User: What surface does this nanobody cover on its target, a Roadblock/LAMTOR2 domain-containing protein from Thermaceae?

Target: MAYLTGLSALGVDQAVFTGMDGLVIEALGQGPPSAEALAAELAALARRMDPLAQALGGKVLRFTLATEDREVLAVRVGEFLLGAVVHRGLNRKAVGQELSRIALRLEEAWREG

Starting nanobody: EVQLVESGGGLVQPGGSLTLSCAASGFTFSTYMMAWYRQAPGKKRELVAGVYRSTSKQYMDSVKGRFTISRDNAKNSVYLQMNSLRAEDTAVYYCAAIDLRVGGSRYWGQGTLVTVSS

Computed backbone of the complex, before any changes:
Amino acid sequence: MAYLTGLSALGVDQAVFTGMDGLVIEALGQGPPSAEALAAELAALARRMDPLAQALGGKVLRFTLATEDREVLAVRVGEFLLGAVVHRGLNRKAVGQELSRIALRLEEAWREG
Amino acid sequence: EVQLVESGGGLVQPGGSLTLSCAASGFTFSTYMMAWYRQAPGKKRELVAGVYRSTSKQYMDSVKGRFTISRDNAKNSVYLQMNSLRAEDTAVYYCAAIDLRVGGSRYWGQGTLVTVSS
């Protein structure tokens, strides 16, 4: 909840913070999909893309999936994922920036003791 | 009360191995990210390795391939296997417990000294 509150102010439908095992650590908003389903599917997608990412010289840092009505934006934080679901018309650039800012804050907090 | 008690530190020659252990109590161990940090003289404390739920492991670049973090949730314990030790690994090593769901609540042990020297 503390990690995701800035996304709520931007009007996202849902947000999740999850490990790569797909289990929810923190979530806000309501579905569909459920927070549990969203976290599980995002983690599975990230893992499925690993071979391509390795061929491109790295790890998946971010990805999006868009439908006609909604889009999910996902950002990697170490061995974790942050994801947000937005409707068409929402400022997705601002949401992407907020996801990146949260990711940087988490990494910095973990690196320094 | 929360307690983290490290053990296993000592003097070891370069190329040697040590296993650090941390016994935890006073909180729901399985829901915390467990981590090892180290602090060398005159430097900031830095993350060495972390493990969340037994499968999400991360390592600082300089220890990848040499150090392995693991945890045993039944024993409320976290371990750091340190192989191919170098002089630059000399530091006080701290066990930490991080509650990812509460915005970075963090508990610390008192530390165990690892000295890598001829």

Model: It covers a largely hydrophobic patch where the target's strand residues Ile25 and Phe80 meet a helix bearing Ala109 and Trp110. A neighboring target loop adds Leu23 and the acidic Asp21. Numbering is sequential along each chain, without an antibody scheme. All structures and outcomes here come from computation, and none from measurement. Each mutant is built on and compared with the template, the best design so far.

User: What does Arg53Glu + Ser56Arg do to the starting nanobody?

Model: Both changes lie in CDR2. Arg53 forms a salt bridge with target Asp21 and rests against Leu23, while Ser56 only grazes target Gly19, Met20, Asp21 and Glu79. The mutant is computed to be strongly unfavorable, and no reliable binding arrangement emerges. Glutamate would probably repel Asp21, though the effects of the two changes cannot be separated.

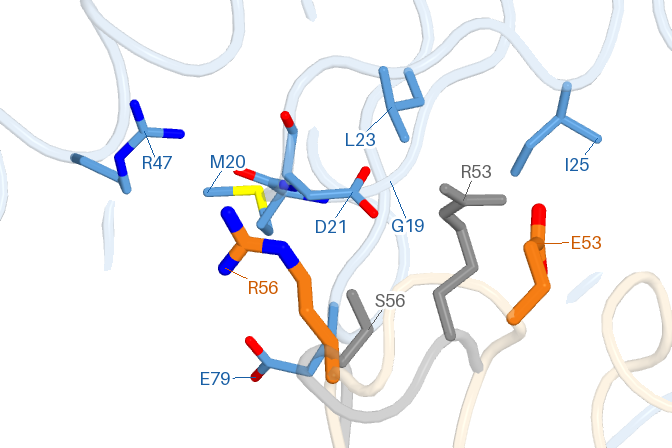
Arg53Glu + Ser56Arg overlaid on the template's pose, with old side chains gray, new ones orange and target residues, including Asp21, Leu23 and Glu79, blue. Dashes in these pictures mark polar contacts in a single prediction; the text follows the consensus of the predictions, so the two can differ.

User: What about Tyr52Thr?

Model: This CDR2 tyrosine lies against target Ile25 and Phe80. Threonine is computed to be highly unfavorable, leaving the nanobody's placement uncertain. Its short side chain probably cannot cover the hydrophobic surface that the ring reaches.

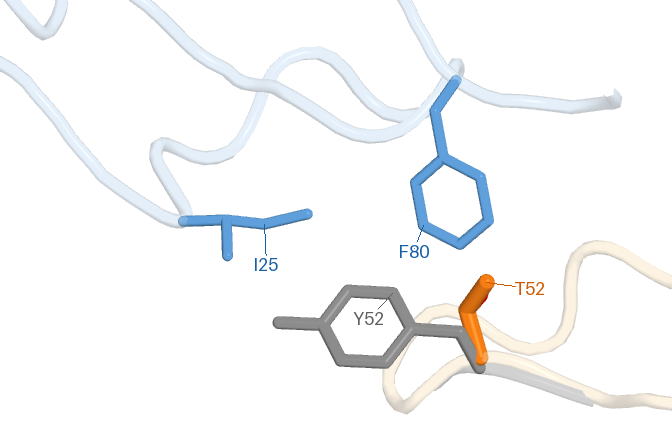
Tyr52Thr overlaid on the template's pose, beside target Ile25 and Phe80.

User: And Tyr52Trp + Thr55Leu?

Model: Tyr52 has those same contacts, and Thr55, also in CDR2, just brushes target Asp21. This pair is computed to be very unfavorable, with no dependable model of the complex. Tryptophan may be too bulky for the tyrosine's space, or leucine may be a poor neighbor for a carboxylate.

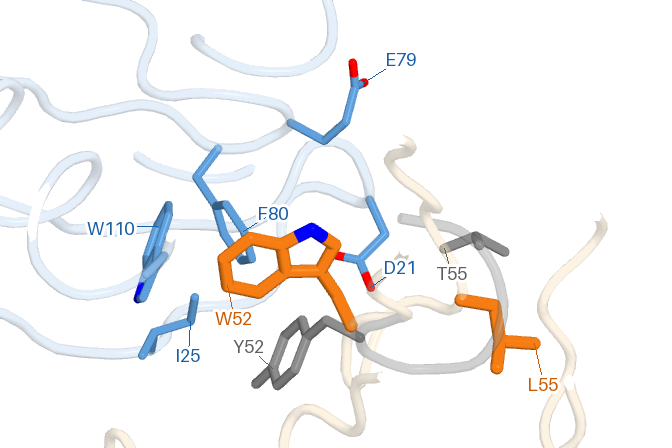
Tyr52Trp + Thr55Leu overlaid on the template's pose, near target Asp21, Ile25 and Phe80.

User: How does Arg106Thr fare?

Model: Arg106, in CDR3, hydrogen-bonds to the backbone of target Ala109. The change is computed to be strongly unfavorable, and the prediction settles on no clear binding mode. Backbone carbonyls near a helix end suit a long, positive hydrogen-bond donor, and threonine likely falls short of them.

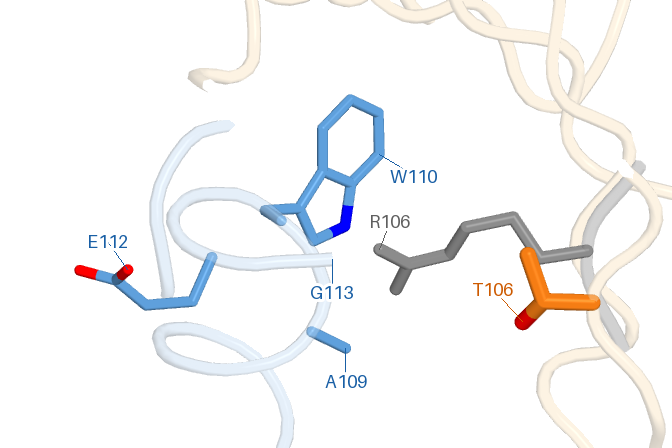
Arg106Thr with target Ala109, Trp110, Glu112 and Gly113.

User: What happens with Ser56Ile + Gln58Met?

Model: Both CDR2 residues make only glancing contact, Ser56 around target Asp21 and Glu79, and Gln58 with target Gly78, Glu79, Phe80 and Trp110. Together the changes are computed to be favorable, and this mutant becomes the template.

Ile56 now nestles against target Gly19, Asp21, Glu79 and Phe80, while Met58 skims Phe80 and Trp110. Elsewhere, binder Met33 gains contact with target Trp110 and binder Arg53 bonds to the backbone of target Leu23, although a backbone hydrogen bond between binder Leu47 and target Arg111 disappears. Larger nonpolar side chains plausibly fill loose space, but neither change can take the credit alone.

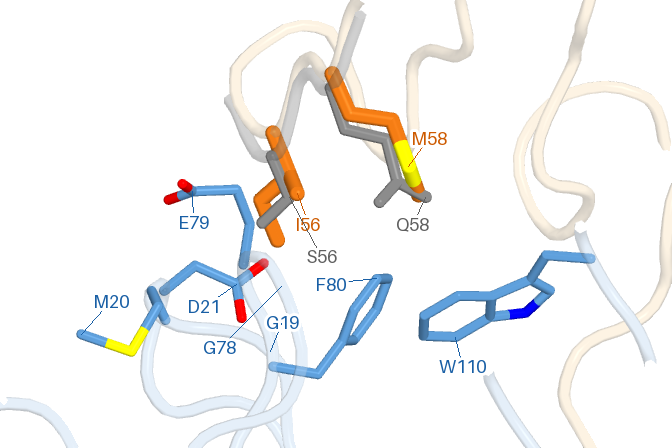
Ser56Ile + Gln58Met with target Gly19, Asp21, Glu79, Phe80 and Trp110.

User: What does Arg53Met do on this template?

Model: Arg53 now pairs with target Asp21, leans on Leu23 and bonds to that leucine's backbone. Methionine is computed to be very unfavorable, and no trustworthy pose results. It offers a long, flexible chain without the charge or hydrogen-bond donors, suggesting that arginine's polar tip matters.

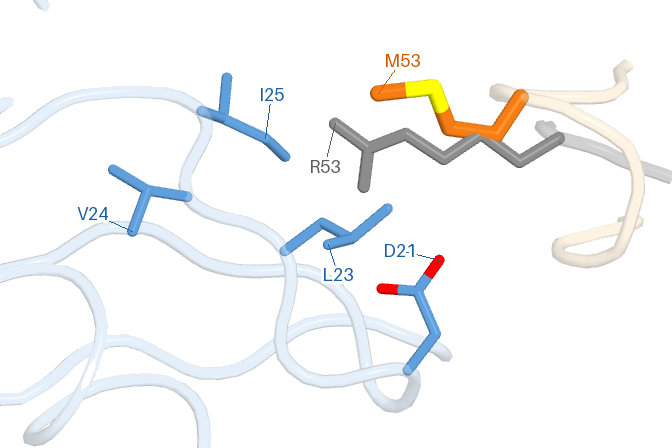
Arg53Met with target Asp21, Leu23, Val24 and Ile25.

User: And Arg101Ser?

Model: In the template, this CDR3 arginine makes only faint contact with target Ile25. Replacing it is computed to be highly unfavorable, and the nanobody cannot be placed reliably. So light a contact does not explain so large an effect.

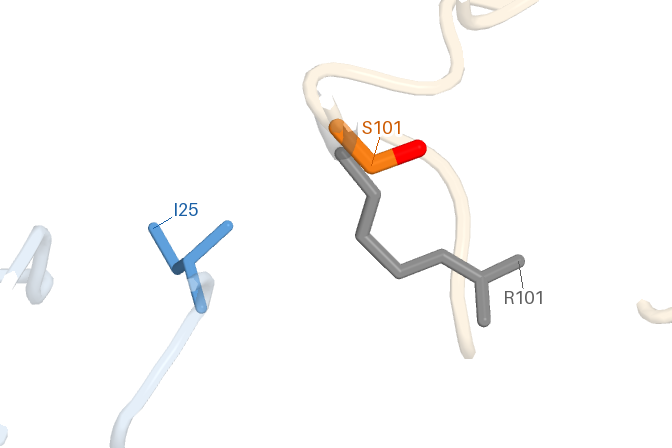
Arg101Ser overlaid on the template's pose, beside target Ile25.

User: What about Gly103Pro?

Model: Gly103, in CDR3, hardly reaches target Met1. Proline is computed to be strongly favorable and joins Ile56 and Met58 in the template. Its ring sits against Met1, Ala2 and Tyr3 at the target's N-terminus. The gain may come from that added nonpolar contact, and perhaps from a stiffer loop, since proline restricts a backbone that glycine leaves free.

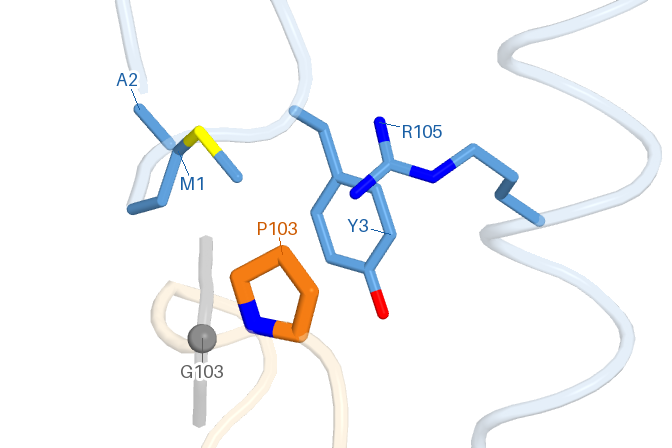
Gly103Pro with target Met1, Ala2 and Tyr3, the previous binder overlaid on the new pose.

User: How does Arg53Thr + Ile56Glu compare?

Model: Arg53 holds target Asp21 and Leu23, and Ile56 fits against target Gly19, Asp21, Glu79 and Phe80. The combination is computed to be very unfavorable. The nanobody adopts a different pose, with Thr53 grazing target Met1 and Glu56 touching target Ala2 and bonding to its backbone. Removing a positive charge and adding a negative one probably makes CDR2 a poor match for its acidic site.

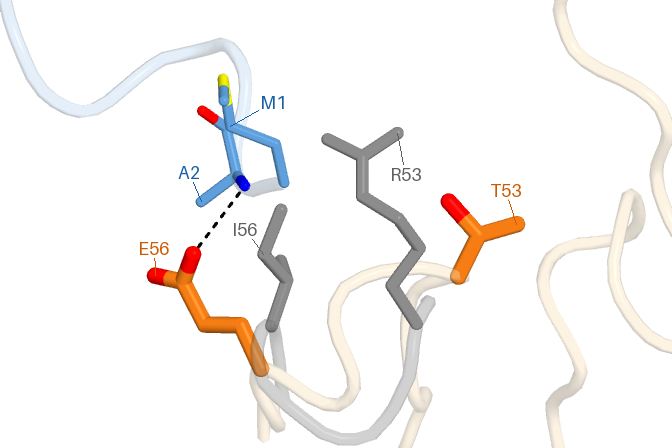
Arg53Thr + Ile56Glu with target Met1 and Ala2, the template overlaid on the mutant's pose.

User: What about Arg53Leu alone?

Model: The arginine again starts with its salt bridge to target Asp21 and its hold on Leu23. Leucine is computed to be strongly unfavorable. It only brushes those residues, and CDR3 loosens too: binder Ile98 leaves target Ala109, binder Leu100 leaves target Phe17, and binder Arg106 loses a hydrogen bond to the backbone of target Glu108. Hydrophobic bulk apparently cannot replace the polar anchor.

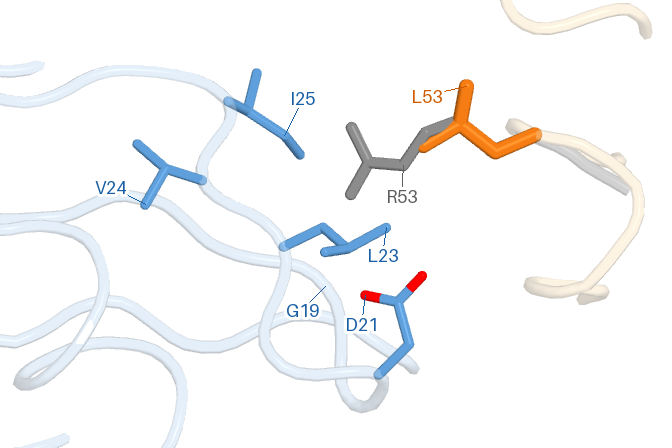
Arg53Leu with target Gly19, Asp21, Leu23 and Ile25.

User: And Arg53Val + Pro103Leu?

Model: Arg53 engages target Asp21 and Leu23, while Pro103 covers the target's first three residues. This mutant is computed to be unfavorable. Val53 scarcely meets Asp21, and Leu103 lies instead on target Arg105 and Leu106. Binder Met33 gains target Phe80, and the backbone of binder Leu100 bonds to target Tyr3, but Ile98 and Leu100 both lose packing. The new contacts may partly offset the missing salt bridge, though leucine's own effect is not isolated.

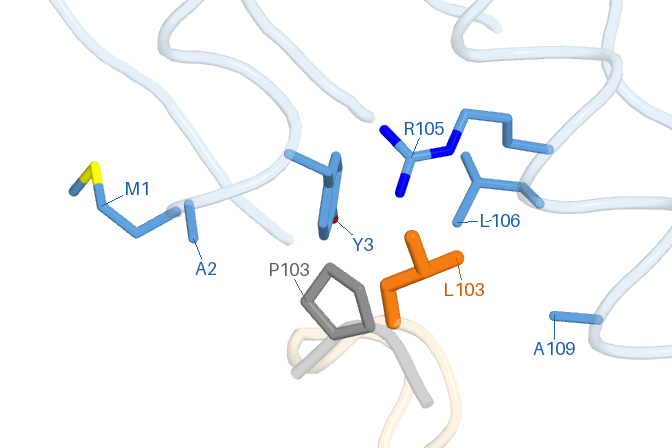
Pro103Leu with target Met1, Ala2, Tyr3, Arg105 and Leu106.

User: What does Leu100Trp do?

Model: Leu100, in CDR3, sits among the target's aromatic Phe17, Phe80 and Trp110. Tryptophan here is computed to be highly unfavorable. It keeps Phe80 and Trp110 and trades Phe17 for target Tyr3, Leu106 and Ala109, while binder Arg106 gains a bond to the Trp110 backbone. However, binder Tyr52 comes off Phe80, and binder Ile98 off Ala109 and Trp110. The large ring seems to win its contacts by displacing other parts of the interface.

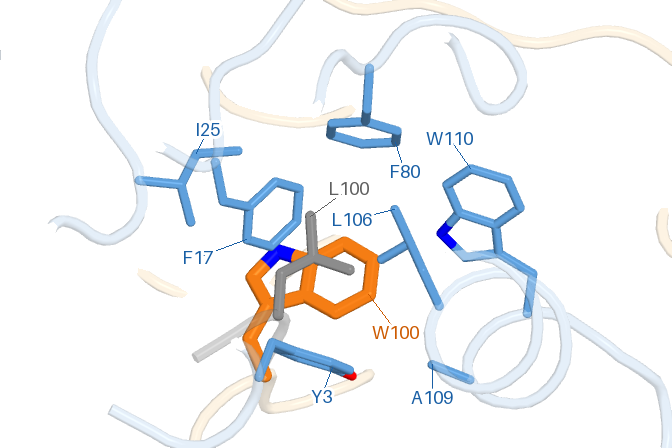
Leu100Trp with target Tyr3, Phe17, Phe80, Leu106 and Trp110.

User: How about Arg53His?

Model: Arginine supplies both the salt bridge to target Asp21 and the bond to the Leu23 backbone. The change is computed to be very unfavorable. Histidine still hydrogen-bonds to Asp21 and rests on Leu23, but binder Met33 and Ile98 lose their packing against the target helix. Being shorter and mostly neutral, it probably cannot reproduce arginine's combination of reach and charge.

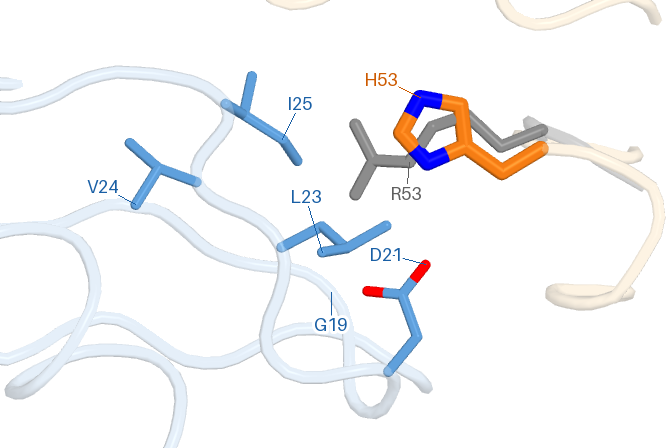
Arg53His with target Gly19, Asp21, Leu23 and Ile25.

User: And Arg53Ser + Leu100Ile?

Model: Arg53 grips target Asp21 and Leu23, and Leu100 contacts target Phe17, Phe80 and Trp110. Changing both is computed to be strongly unfavorable. Ser53 barely reaches Asp21, whereas Ile100 keeps the aromatic contacts and adds target Ile25. The binder's framework residues Tyr37 and Leu47 stop packing against Trp110, and its Ile98 leaves target Ala109. Losing the arginine could suffice to explain this, so isoleucine's merit remains open.

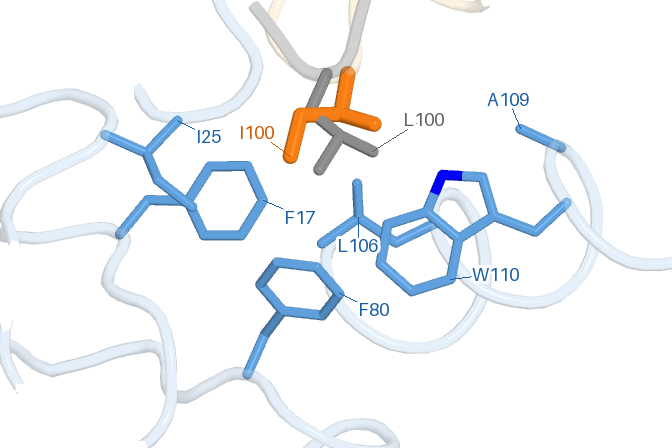
Leu100Ile with target Phe17, Ile25, Phe80 and Trp110.

User: What happens with Met33Tyr?

Model: Met33, in CDR1, lies against target Trp110. Tyrosine is computed to be highly unfavorable. It only skims Trp110, while binder Ile98 loses target Ala109 and Trp110, and binder Arg106 its bond to target Glu108. A rigid ring likely fits poorly where methionine can bend.

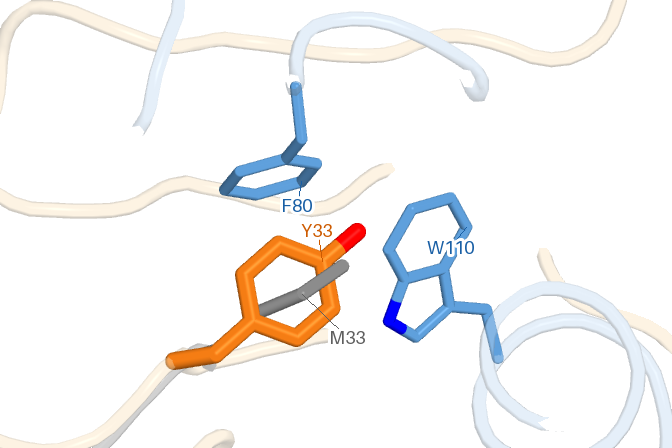
Met33Tyr with target Phe80 and Trp110.

User: What about Leu100Phe + Arg101Asn?

Model: Leu100 occupies the aromatic cluster, and in this template Arg101 rests against target Glu26. The pair is computed to be very unfavorable. Phe100 retains target Phe17, Phe80 and Trp110, while Asn101 merely grazes target Met1 and Ala2. Losing a positive charge near Glu26 may hurt, as may the larger ring, but the contacts do not settle which.

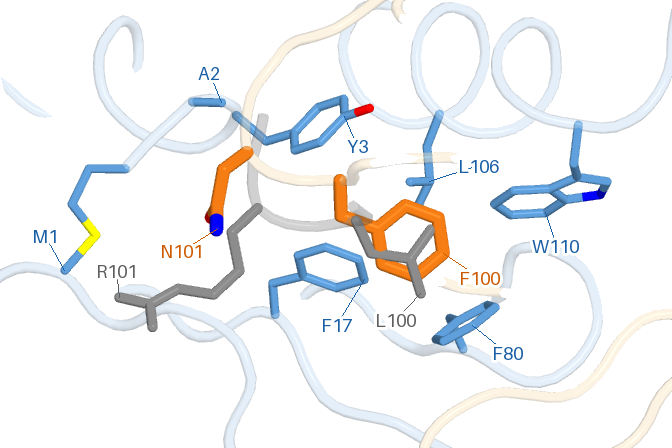
Leu100Phe + Arg101Asn with target Met1, Ala2, Phe17, Phe80 and Trp110.

User: And Val102Ala + Arg106Glu?

Model: In CDR3, Val102 lightly touches target Met1, and Arg106 hydrogen-bonds to the backbone of target Glu108 and Ala109. The mutant is computed to be unfavorable. Neither new residue keeps a consistent contact, and binder Ile98 and Leu100 lose packing, although binder Leu47 gains contact and a backbone hydrogen bond with target Arg111. Glutamate cannot donate hydrogen bonds to carbonyls, a likely cause, but the alanine may contribute.

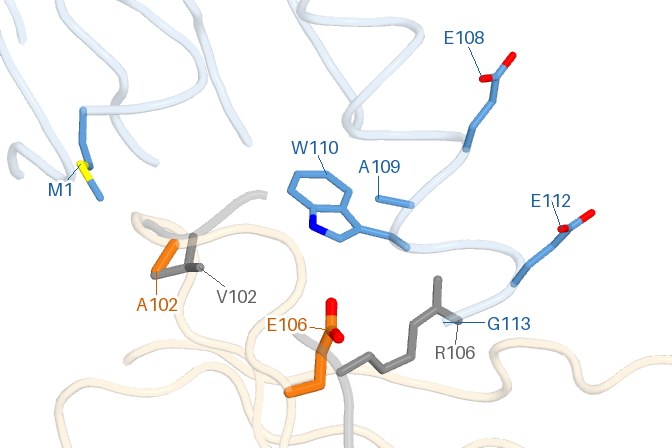
Val102Ala + Arg106Glu with target Met1, Glu108, Ala109 and Trp110.

User: Which design ranks highest overall?

Model: The template carrying Ser56Ile + Gln58Met + Gly103Pro does. Relative to the start it is computed to be strongly favorable, and its interface is predicted with confidence.

Its sequence: EVQLVESGGGLVQPGGSLTLSCAASGFTFSTYMMAWYRQAPGKKRELVAGVYRSTIKMYMDSVKGRFTISRDNAKNSVYLQMNSLRAEDTAVYYCAAIDLRVPGSRYWGQGTLVTVSS

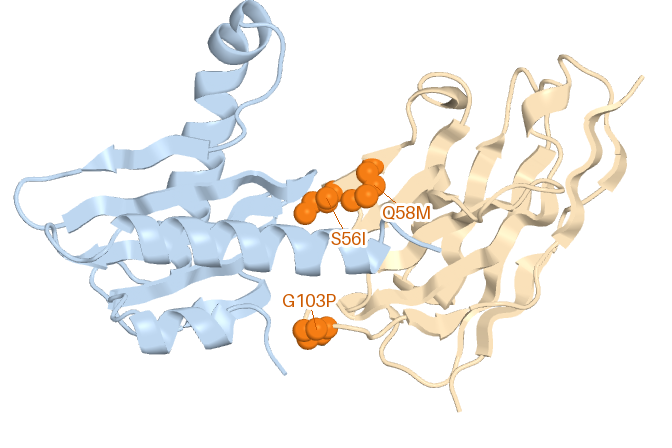
The whole complex, with the target pale blue, the binder pale orange and the side chains from Ser56Ile + Gln58Met + Gly103Pro as orange spheres.

User: So what does this target want from a binder?

Model: The predictions favor a closely fitted hydrophobic center flanked by arginines. In the center, binder Tyr52 lays an aromatic ring on target Ile25 and Phe80, and a medium-sized aliphatic Leu100 fits among target Phe17, Phe80 and Trp110. Binder Met33, Tyr37, Leu47, Met58 and Ile98 also surround that tryptophan.

At the edges, they favor binder Arg53 for target Asp21 and the Leu23 backbone, binder Arg106 for the backbone at the helix end, and binder Arg101 near target Glu26, though its role is less clear. They also favor the binder's nonpolar pair Ile56 and Met58, and its Pro103 against the target's N-terminus.

They weigh against shortening, neutralizing or reversing the charge of those arginines, shrinking binder Tyr52, and putting large rings at binder positions 33 and 100. Added bulk is predicted to help where contact is loose, provided the existing anchors stay in place.